Fitting an antibody Fv to a lactose transporter's EIIB domain

A surface rich in glycine and alanine offers few side chains to grip, so a binder must work with exposed backbone and close shape matching. This site sets such a surface beside helices bearing leucine, isoleucine, tyrosine and arginine. The target is the PTS EIIB type-3 domain of the lactose-specific EIICB component from Staphylococcus epidermidis.

Target sequence: QTNVLVLCAGGGTSGLLANALNKAAEEYEVPVKAAAGGYGAHMDIMKDYQLIILAPQVASNFEDIKQDTDRLGIKLAKTEGAQYIKLTRDGEAALEFVKQQFNN

Starting Fv: VH: QVQLVQSGAEVKKPGASVKVSCKAFGYTFTNQNMHWVRQAPGQGLEWVGWIAPHSGYANYAQKFQGRVTMTRDTSISTAYMELSRLRSDDTAVYYCARNEDYYIGLDIWGQGTMVTVSS VL: DIQMTQSPSSVSASVGDRVTIACRASESIYNFPNWYQQRPGKAPQLLIYATDYLQSGVPSRFSGSGSGTDFTLTINSLQPEDFATYYCQQEWNLPYTFGGGTKLEIK

This is the structural model for those sequences.
């Protein structure tokens, strides 16, 4: 099972993406489980995840958090505004985005 | 039967501090962020800040920075907001509220705690 | 901070009317406004999240629309229980901010 953490500023919008991922994962029987969180509170829980997705409003923190994700062996992705909106509304696109992060 | 139950009304003098509690029922307390929102009499809503119960990490609106402290006790599923150096314009109903469905919107609100600051 | 401006500040309407309440953000909040209803003496209740998602248990006569900076809440066929104050709120970025409210009164 691939555990994904979505981070946004206050934790609200990331829940929408996490729910889209979880519903699509259930529908397509893909072993993905997503959770949501606010940026800043992530250090206590990030080690439990294989991928962290940054929402656009916190994407400027990419280089700072990358120091931690590289040390812990966690994949890190950031999103752009239009892309993020699509992912929150299209669970299949969201799953494809997640799969793409592991194709290296 | 998810609910948030807050401590009772408080009357304080300027310069004092107040600590409001918010006890969670019917869900896993550590899984959801807790927000604090206040409403002065006859006025609109003002966000104060949030706390992540699992870590204790908190983030405050800039106007409250230095005067507000948000904490929690996970063993009793309770969040706290303490506001210090009170002044008359801090008179308000203070609500705790959690995010809806993994941090989307504030779906469950406490009943509110009236804090009155008067000399 | 992102400012949320609501209009009108109050509206008088009759049972059965259609009412539209506007909310404008000072900068793009994409599709992340929420709408709350508050009855006198009660805590706010979530109606709509992320522009147009209806909260569980909310009647279908409530709907939301908009994008970017301009959003609306629409109430079709007002019922007696809909006379309350309505708030928009952005959750795109911190601090969360609310509109000033729209009081919906019986005519």
């Amino acid at each position: 099972q691939t555990n994904v953490l979505v981070l946004c500023a206050g934790g609200g919008t990331s829940g929408l993406l996490a729910n889209a991922l979880n519903k699509a994962a259930e529908e397509y029987e893909v072993p993905v489980k997503a959770a949501a969180g606010g940026y800043g509170a992530h250090m206590d829980i990030m080690k439990d995840y294989q991928l962290i997705i940054l929402a656009p409003q916190v994407a400027s923190n990419f280089e700072d958090i990358k120091q931690d994700t590289d040390r812990l062996g966690i994949k890190l992705a950031k999103t752009e505004g239009a892309q993020y909106i699509k992912l929150t509304r299209d669970g299949e696109a969201a799953l494809e985005f997640v799969k793409q992060q592991f194709n290296n | 039967q998810v609910q948030l139950v807050q401590s009772g009304a408080e009357v304080k003098k300027p310069g004092a501090s107040v600590k409001v509690s918010c006890k969670a029922f019917g869900y896993t307390f550590t899984n959801q962020n807790m927000h604090w929102v206040r409403q002065a009499p006859g006025q609109g809503l003002e966000w104060v800040g949030w706390i992540a119960p699992h870590s204790g990490y908190a983030n405050y609106a800039q106007k409250f920075q230095g005067r507000v402290t948000m904490t929690r006790d996970t063993s009793i599923s309770t969040a706290y907001m303490e506001l210090s150096r009170l002044r008359s314009d801090d008179t308000a109903v203070y609500y705790c509220a959690r995010n809806e469905d993994y941090y989307i919107g504030l779906d469950i609100w406490g009943q509110g705690t009236m804090v009155t600051v008067s000399s | 901070d992102i400012q949320m401006t609501q209009s009108p500040s109050s509206v008088s309407a009759s049972v059965g009317d259609r009412v539209t309440i506007a909310c404008r953000a000072s900068e793009s909040i994409y599709n992340f406004p929420n709408w709350y209803q508050q009855r006198p003496g009660k805590a706010p209740q979530l109606l709509i999240y992320a522009t147009d998602y209806l909260q569980s248990g909310v009647p279908s006569r409530f709907s939301g629309s908009g994008s970017g900076t301009d959003f609306t809440l629409t109430i079709n066929s007002l019922q007696p229980e809909d006379f309350a104050t309505y708030y928009c709120q952005q959750e795109w970025n911190l601090p969360y901010t609310f509109g000033g409210g729209t009081k919906l009164e019986i005519k």

All structures and binding effects here are predicted by computation, not measured at the bench. H: and L: mark the binder's heavy and light chains, each numbered sequentially, and unprefixed residues belong to the target. Each round starts from the parent, the best design so far.

1. L:F32W enlarges a ring that rests against target Thr13, Leu16 and Tyr84. The substitution is predicted to be very harmful. No reliable bound arrangement emerges, perhaps because the space between these helical residues cannot take an indole.

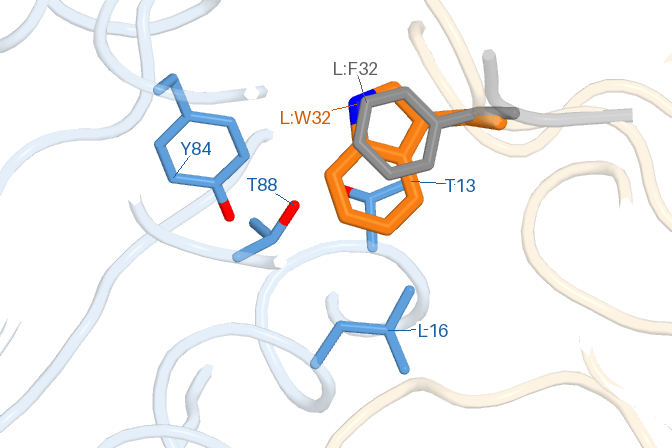
L:F32W beside Thr13, Leu16 and Tyr84, with the old side chain gray, the new one orange and target residues blue. Dashes in these pictures mark polar contacts in a single prediction; the discussion ignores those that don't recur across predictions.

2. L:L94I moves the branch point of a side chain touching Ala9. It is predicted to be harmless but no improvement, so the parent stays. Isoleucine still meets Ala9, and H:Trp50 gains contact with Gly10. Either aliphatic shape seems to fit.

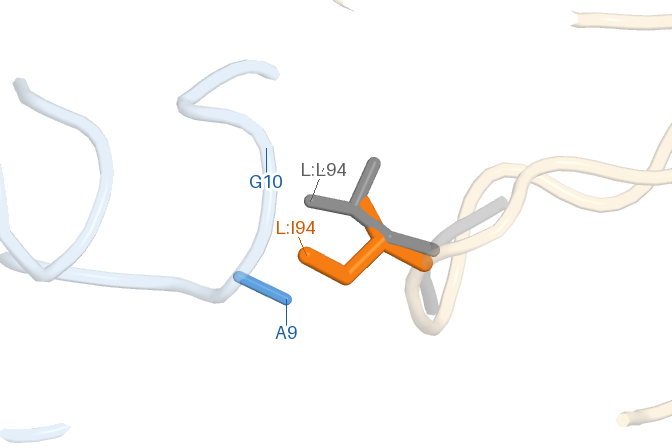
L:L94I beside Ala9 and Gly10.

3. H:N33H replaces an amide that hydrogen-bonds to the Gly10 backbone. The variant is superior by the score and becomes the parent. Histidine bonds to the backbone of Gly38 instead, suggesting that its ring reaches a better-placed partner on the target strand.

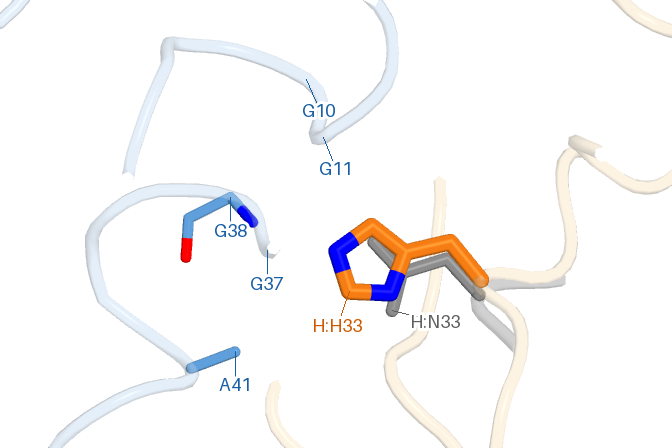
H:N33H near Gly10, Gly38 and Ala41.

4. L:Y30V removes a ring lying against Gly81 and Ile85. This is predicted to be very harmful, and the complex cannot be modelled with confidence. Valine is probably too short to cover the flat patch that glycine leaves on the helix.

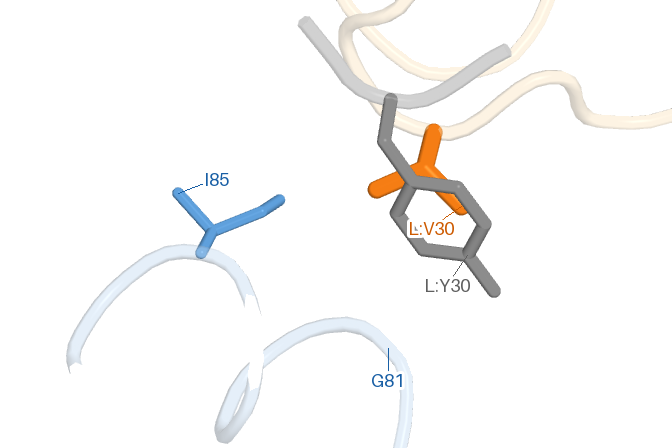
L:Y30V beside Gly81 and Ile85.

5. H:H33L, L:Y30W and L:W92L come together. In the parent, H:His33 bonds to Gly38, L:Tyr30 covers Gly81 and Ile85, and L:Trp92 contacts Pro56, Gln57 and Tyr84 while its backbone bonds to Gln57. The combination is far inferior by the score and yields no dependable pose. Losing histidine's hydrogen bond or the broad face of L:Trp92 could be responsible, but the effects are not separated.

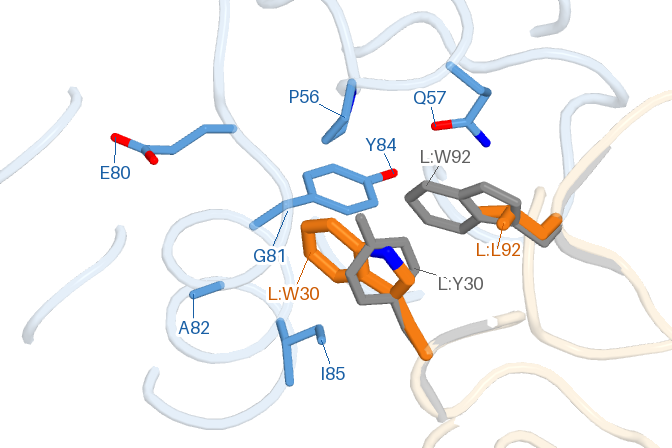
L:W92L and L:Y30W laid onto the parent's pose, near Pro56, Gln57, Gly81, Tyr84 and Ile85.

6. L:N31M changes a short polar residue that sits against Ile85. The substitution is predicted to be helpful and is carried forward. Methionine touches the same residue, and its flexible, nonpolar chain is plausibly a better match for isoleucine.

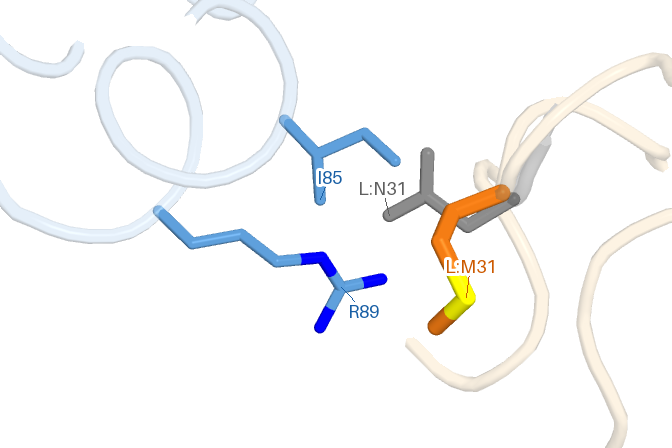
L:N31M beside Ile85 and Arg89.

7. This round combines H:S55Y, H:Y102H and L:Y96L. H:Ser55 grazes Ala41 and Asp44, H:Tyr102 rests on Asn19, and L:Tyr96 both covers Gly10 and hydrogen-bonds to its backbone. By the score, the result is far inferior. H:Tyr55 packs against Ala41 and bonds to Asp44, but H:His102 only brushes Gly15 and Asn19, and L:Leu96 has no lasting contact. The H:His33 bond also disappears, as does H:Trp50 packing on Gly38 and Ala41. These losses likely outweigh the gain, though no single substitution can be blamed.

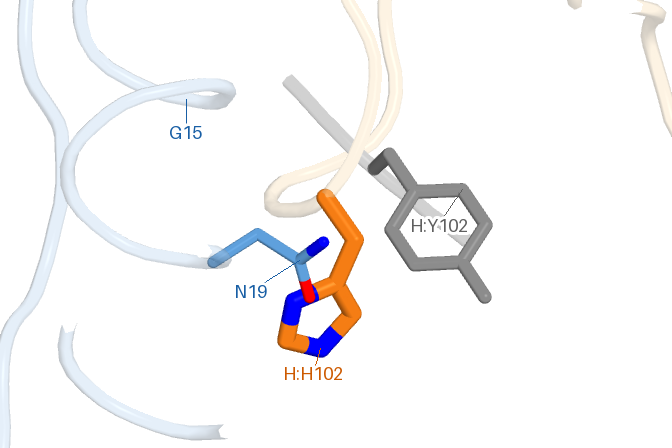
H:Y102H beside Gly15 and Asn19.

8. L:E91T shortens a residue in only light contact with Gly12 and Thr13. It is predicted to be very harmful. Threonine just reaches Thr13, while L:Met31 gains contact with Arg89. These small shifts do not explain so large a penalty.

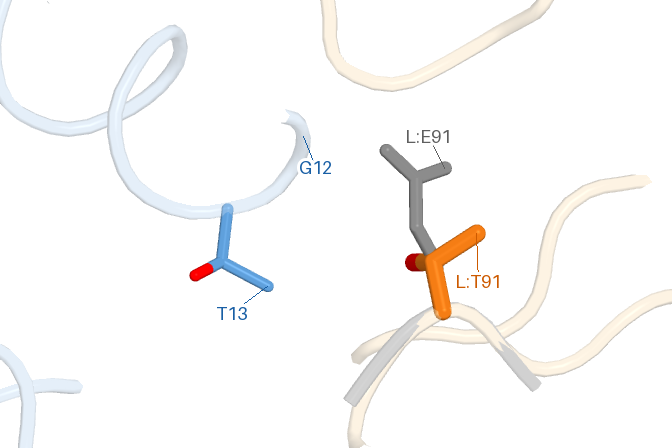
L:E91T beside Gly12 and Thr13.

9. H:H54L replaces a ring packed against Ala41 and Ile45. The variant is about level by the score and is not kept. Leucine merely skims Ile45, which suggests that the histidine's packing contributes little.

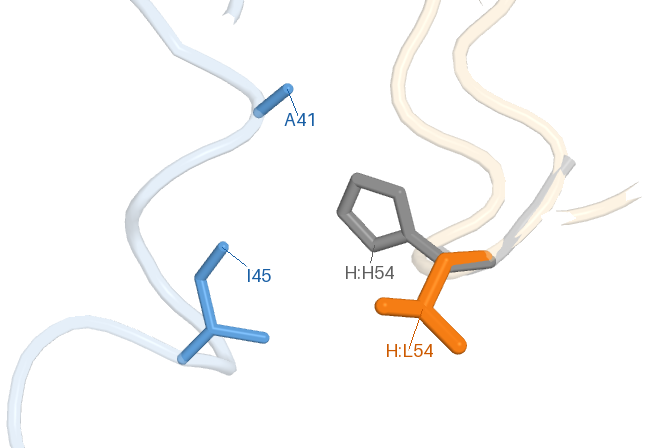
H:H54L beside Ala41 and Ile45.

10. L:M31I puts a branched side chain where methionine meets Ile85. The change is predicted to be harmful. Isoleucine touches Ile85 and Arg89, and H:His54 gains a bond to the Ala41 backbone, but Arg89 loses its hydrogen bond to the L:Ala50 backbone and its packing with L:Tyr53. Branching close to the main chain may disturb the arginine's seat.

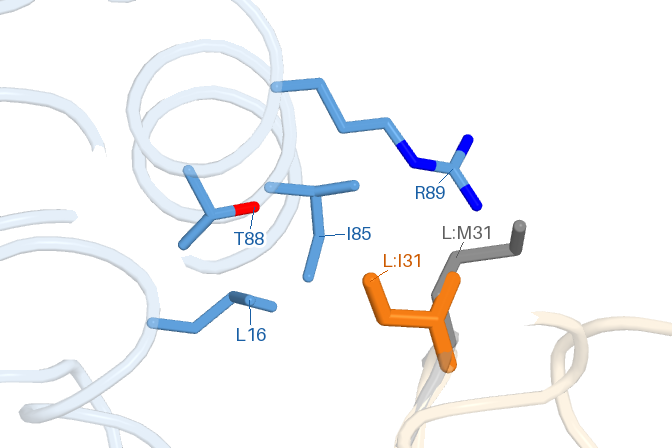
L:M31I near Leu16, Ile85, Thr88 and Arg89.

11. H:I104P alters a loop residue contacting Gly12, Thr13 and Leu16. Proline is predicted to be helpful, and this variant becomes the parent. It keeps Gly12 and Leu16 while giving up Thr13, so the benefit may come from a stiffer loop or a more compact fit against the helix.

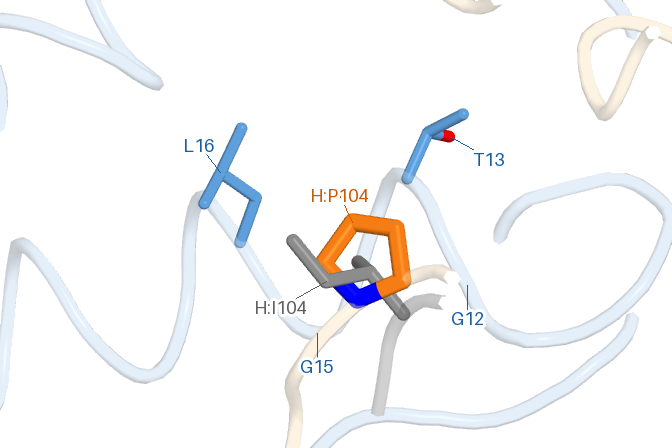
H:I104P near Gly12, Thr13 and Leu16.

12. H:H33N, H:H54Y and L:Y96W replace residues that, in the current parent, hydrogen-bond to the Gly38 backbone, Asp44 and the Gly10 backbone, respectively. The set is inferior by the score. All of those bonds vanish: H:Asn33 grazes Gly10 and Gly11, H:Tyr54 grazes Ile45, and L:Trp96 retains only the packing on Gly10. Elsewhere, H:Tyr102 leaves Ala35 and L:Met31 reaches Arg89. The lost bonds are a plausible cause, consistent with round 3, but their separate costs are unknown.

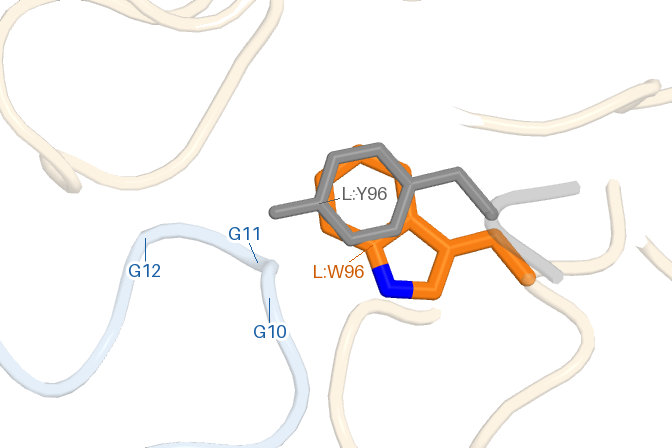
L:Y96W beside Gly10, Gly11 and Gly12.

13. H:Y57F, H:D101E and L:L94T are made together. H:Tyr57 lies on Gly40 and Ala41, H:Asp101 has no persistent target contact, and L:Leu94 touches Ala9. Superior by the score, the combination becomes the parent. Contacts at the substituted positions are unchanged, but H:Trp50 now bonds to the Ala9 backbone and L:Tyr96 packs against Ala9. The Fv may settle more closely around this loop, although the credit belongs to the set as a whole.

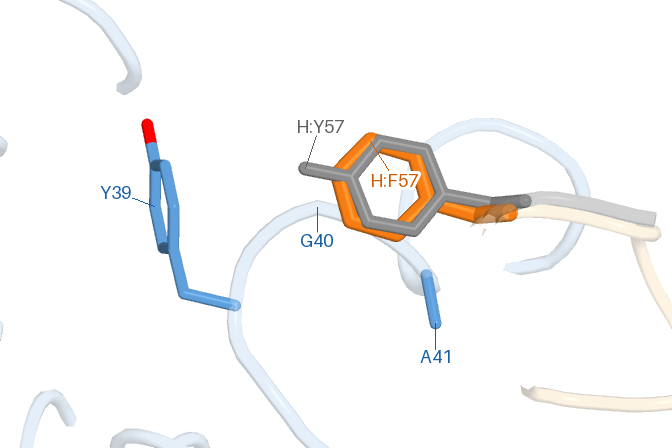
H:Y57F beside Tyr39, Gly40 and Ala41.

14. L:Y30W, now on its own, enlarges the ring over Gly81 and Ile85. It is predicted to be harmless, with no clear gain, and the parent stands. Tryptophan keeps both contacts and adds Ala82, while H:His54 bonds to Asp44 and L:Phe32 touches Leu16. Taken with round 4, this suggests that the position needs a broad ring and accepts either one.

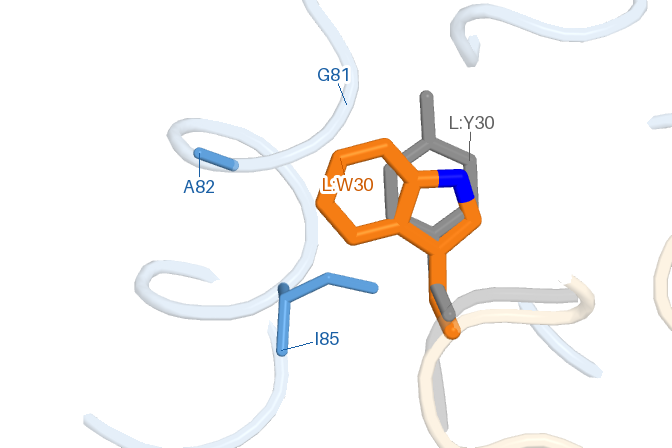
L:Y30W beside Gly81, Ala82 and Ile85.

15. H:P104D introduces a charge where proline meets Gly12 and Leu16. The substitution is predicted to be harmful. Aspartate keeps both neighbors, but H:Tyr102 loses its bond to the Ala34 backbone, and Leu16 trades L:Tyr53 for L:Phe32 and L:Tyr49. A looser loop and a carboxylate beside leucine are both plausible costs.

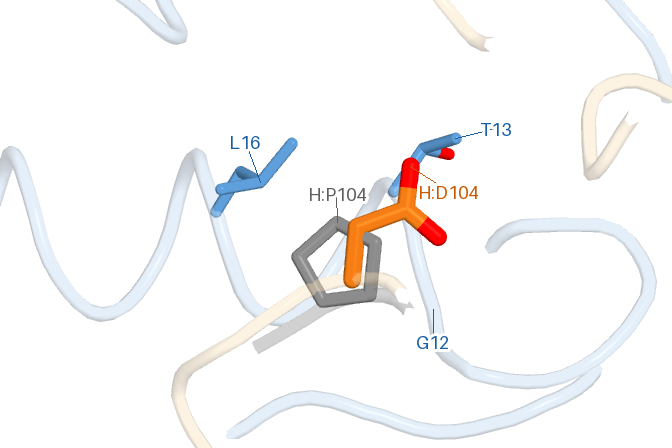
H:P104D near Gly12, Thr13 and Leu16.

16. L:M31Q swaps the methionine on Ile85 for a polar chain of similar length. The effect is predicted to be neutral, so methionine stays. Glutamine holds Ile85 and hydrogen-bonds to Arg89, and L:Phe32 gains Leu16. Given the results for asparagine and isoleucine, reach and flexibility may matter more here than hydrophobicity alone.

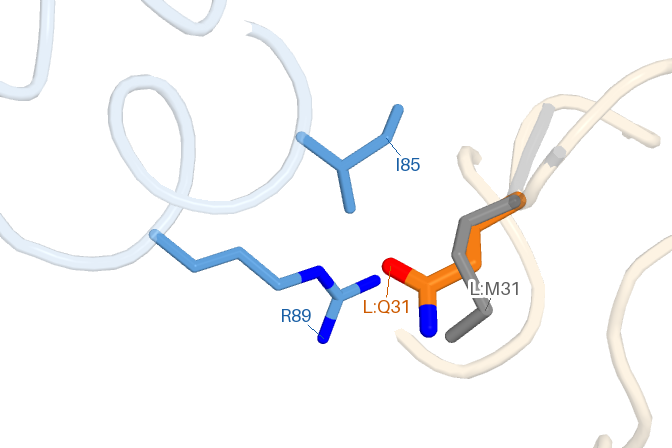
L:M31Q beside Ile85 and Arg89.

The best design overall comes from round 13 and carries H:N33H, H:Y57F, H:D101E, H:I104P, L:N31M and L:L94T. It is far superior to the start by the score, and its interface is modelled with confidence.

Final Fv: VH: QVQLVQSGAEVKKPGASVKVSCKAFGYTFTNQHMHWVRQAPGQGLEWVGWIAPHSGFANYAQKFQGRVTMTRDTSISTAYMELSRLRSDDTAVYYCARNEEYYPGLDIWGQGTMVTVSS VL: DIQMTQSPSSVSASVGDRVTIACRASESIYMFPNWYQQRPGKAPQLLIYATDYLQSGVPSRFSGSGSGTDFTLTINSLQPEDFATYYCQQEWNTPYTFGGGTKLEIK

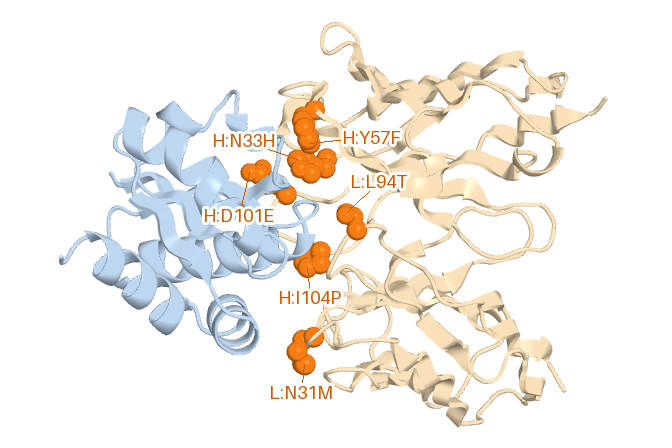
The final complex, with the target pale blue, the binder pale orange and side chains that differ from the start as orange spheres.

On the glycine-rich surface, the predictions favor rings that can hydrogen-bond to target backbone: H:His33 to Gly38, H:Trp50 to Ala9, H:Tyr102 to Ala34 and L:Tyr96 to Gly10. Against Gly12 and Leu16, they prefer compact, uncharged H:Pro104. Along the helix bearing Ile85, they favor a large aromatic at L:30, a long flexible chain such as methionine or glutamine at L:31, and phenylalanine at L:32. The modelled interface also has L:Trp92 covering Pro56, Gln57 and Tyr84, and it holds Arg89 through the L:Ala50 backbone, L:Tyr53 and a salt bridge with L:Asp52.

There appears to be some latitude at H:54 and L:94. The predictions argue against valine at L:30, isoleucine at L:31, tryptophan at L:32, threonine in place of L:Glu91 and aspartate at H:104. They also disfavor combinations that give up the bonds to the Gly10 and Gly38 backbone, even when new contacts form elsewhere.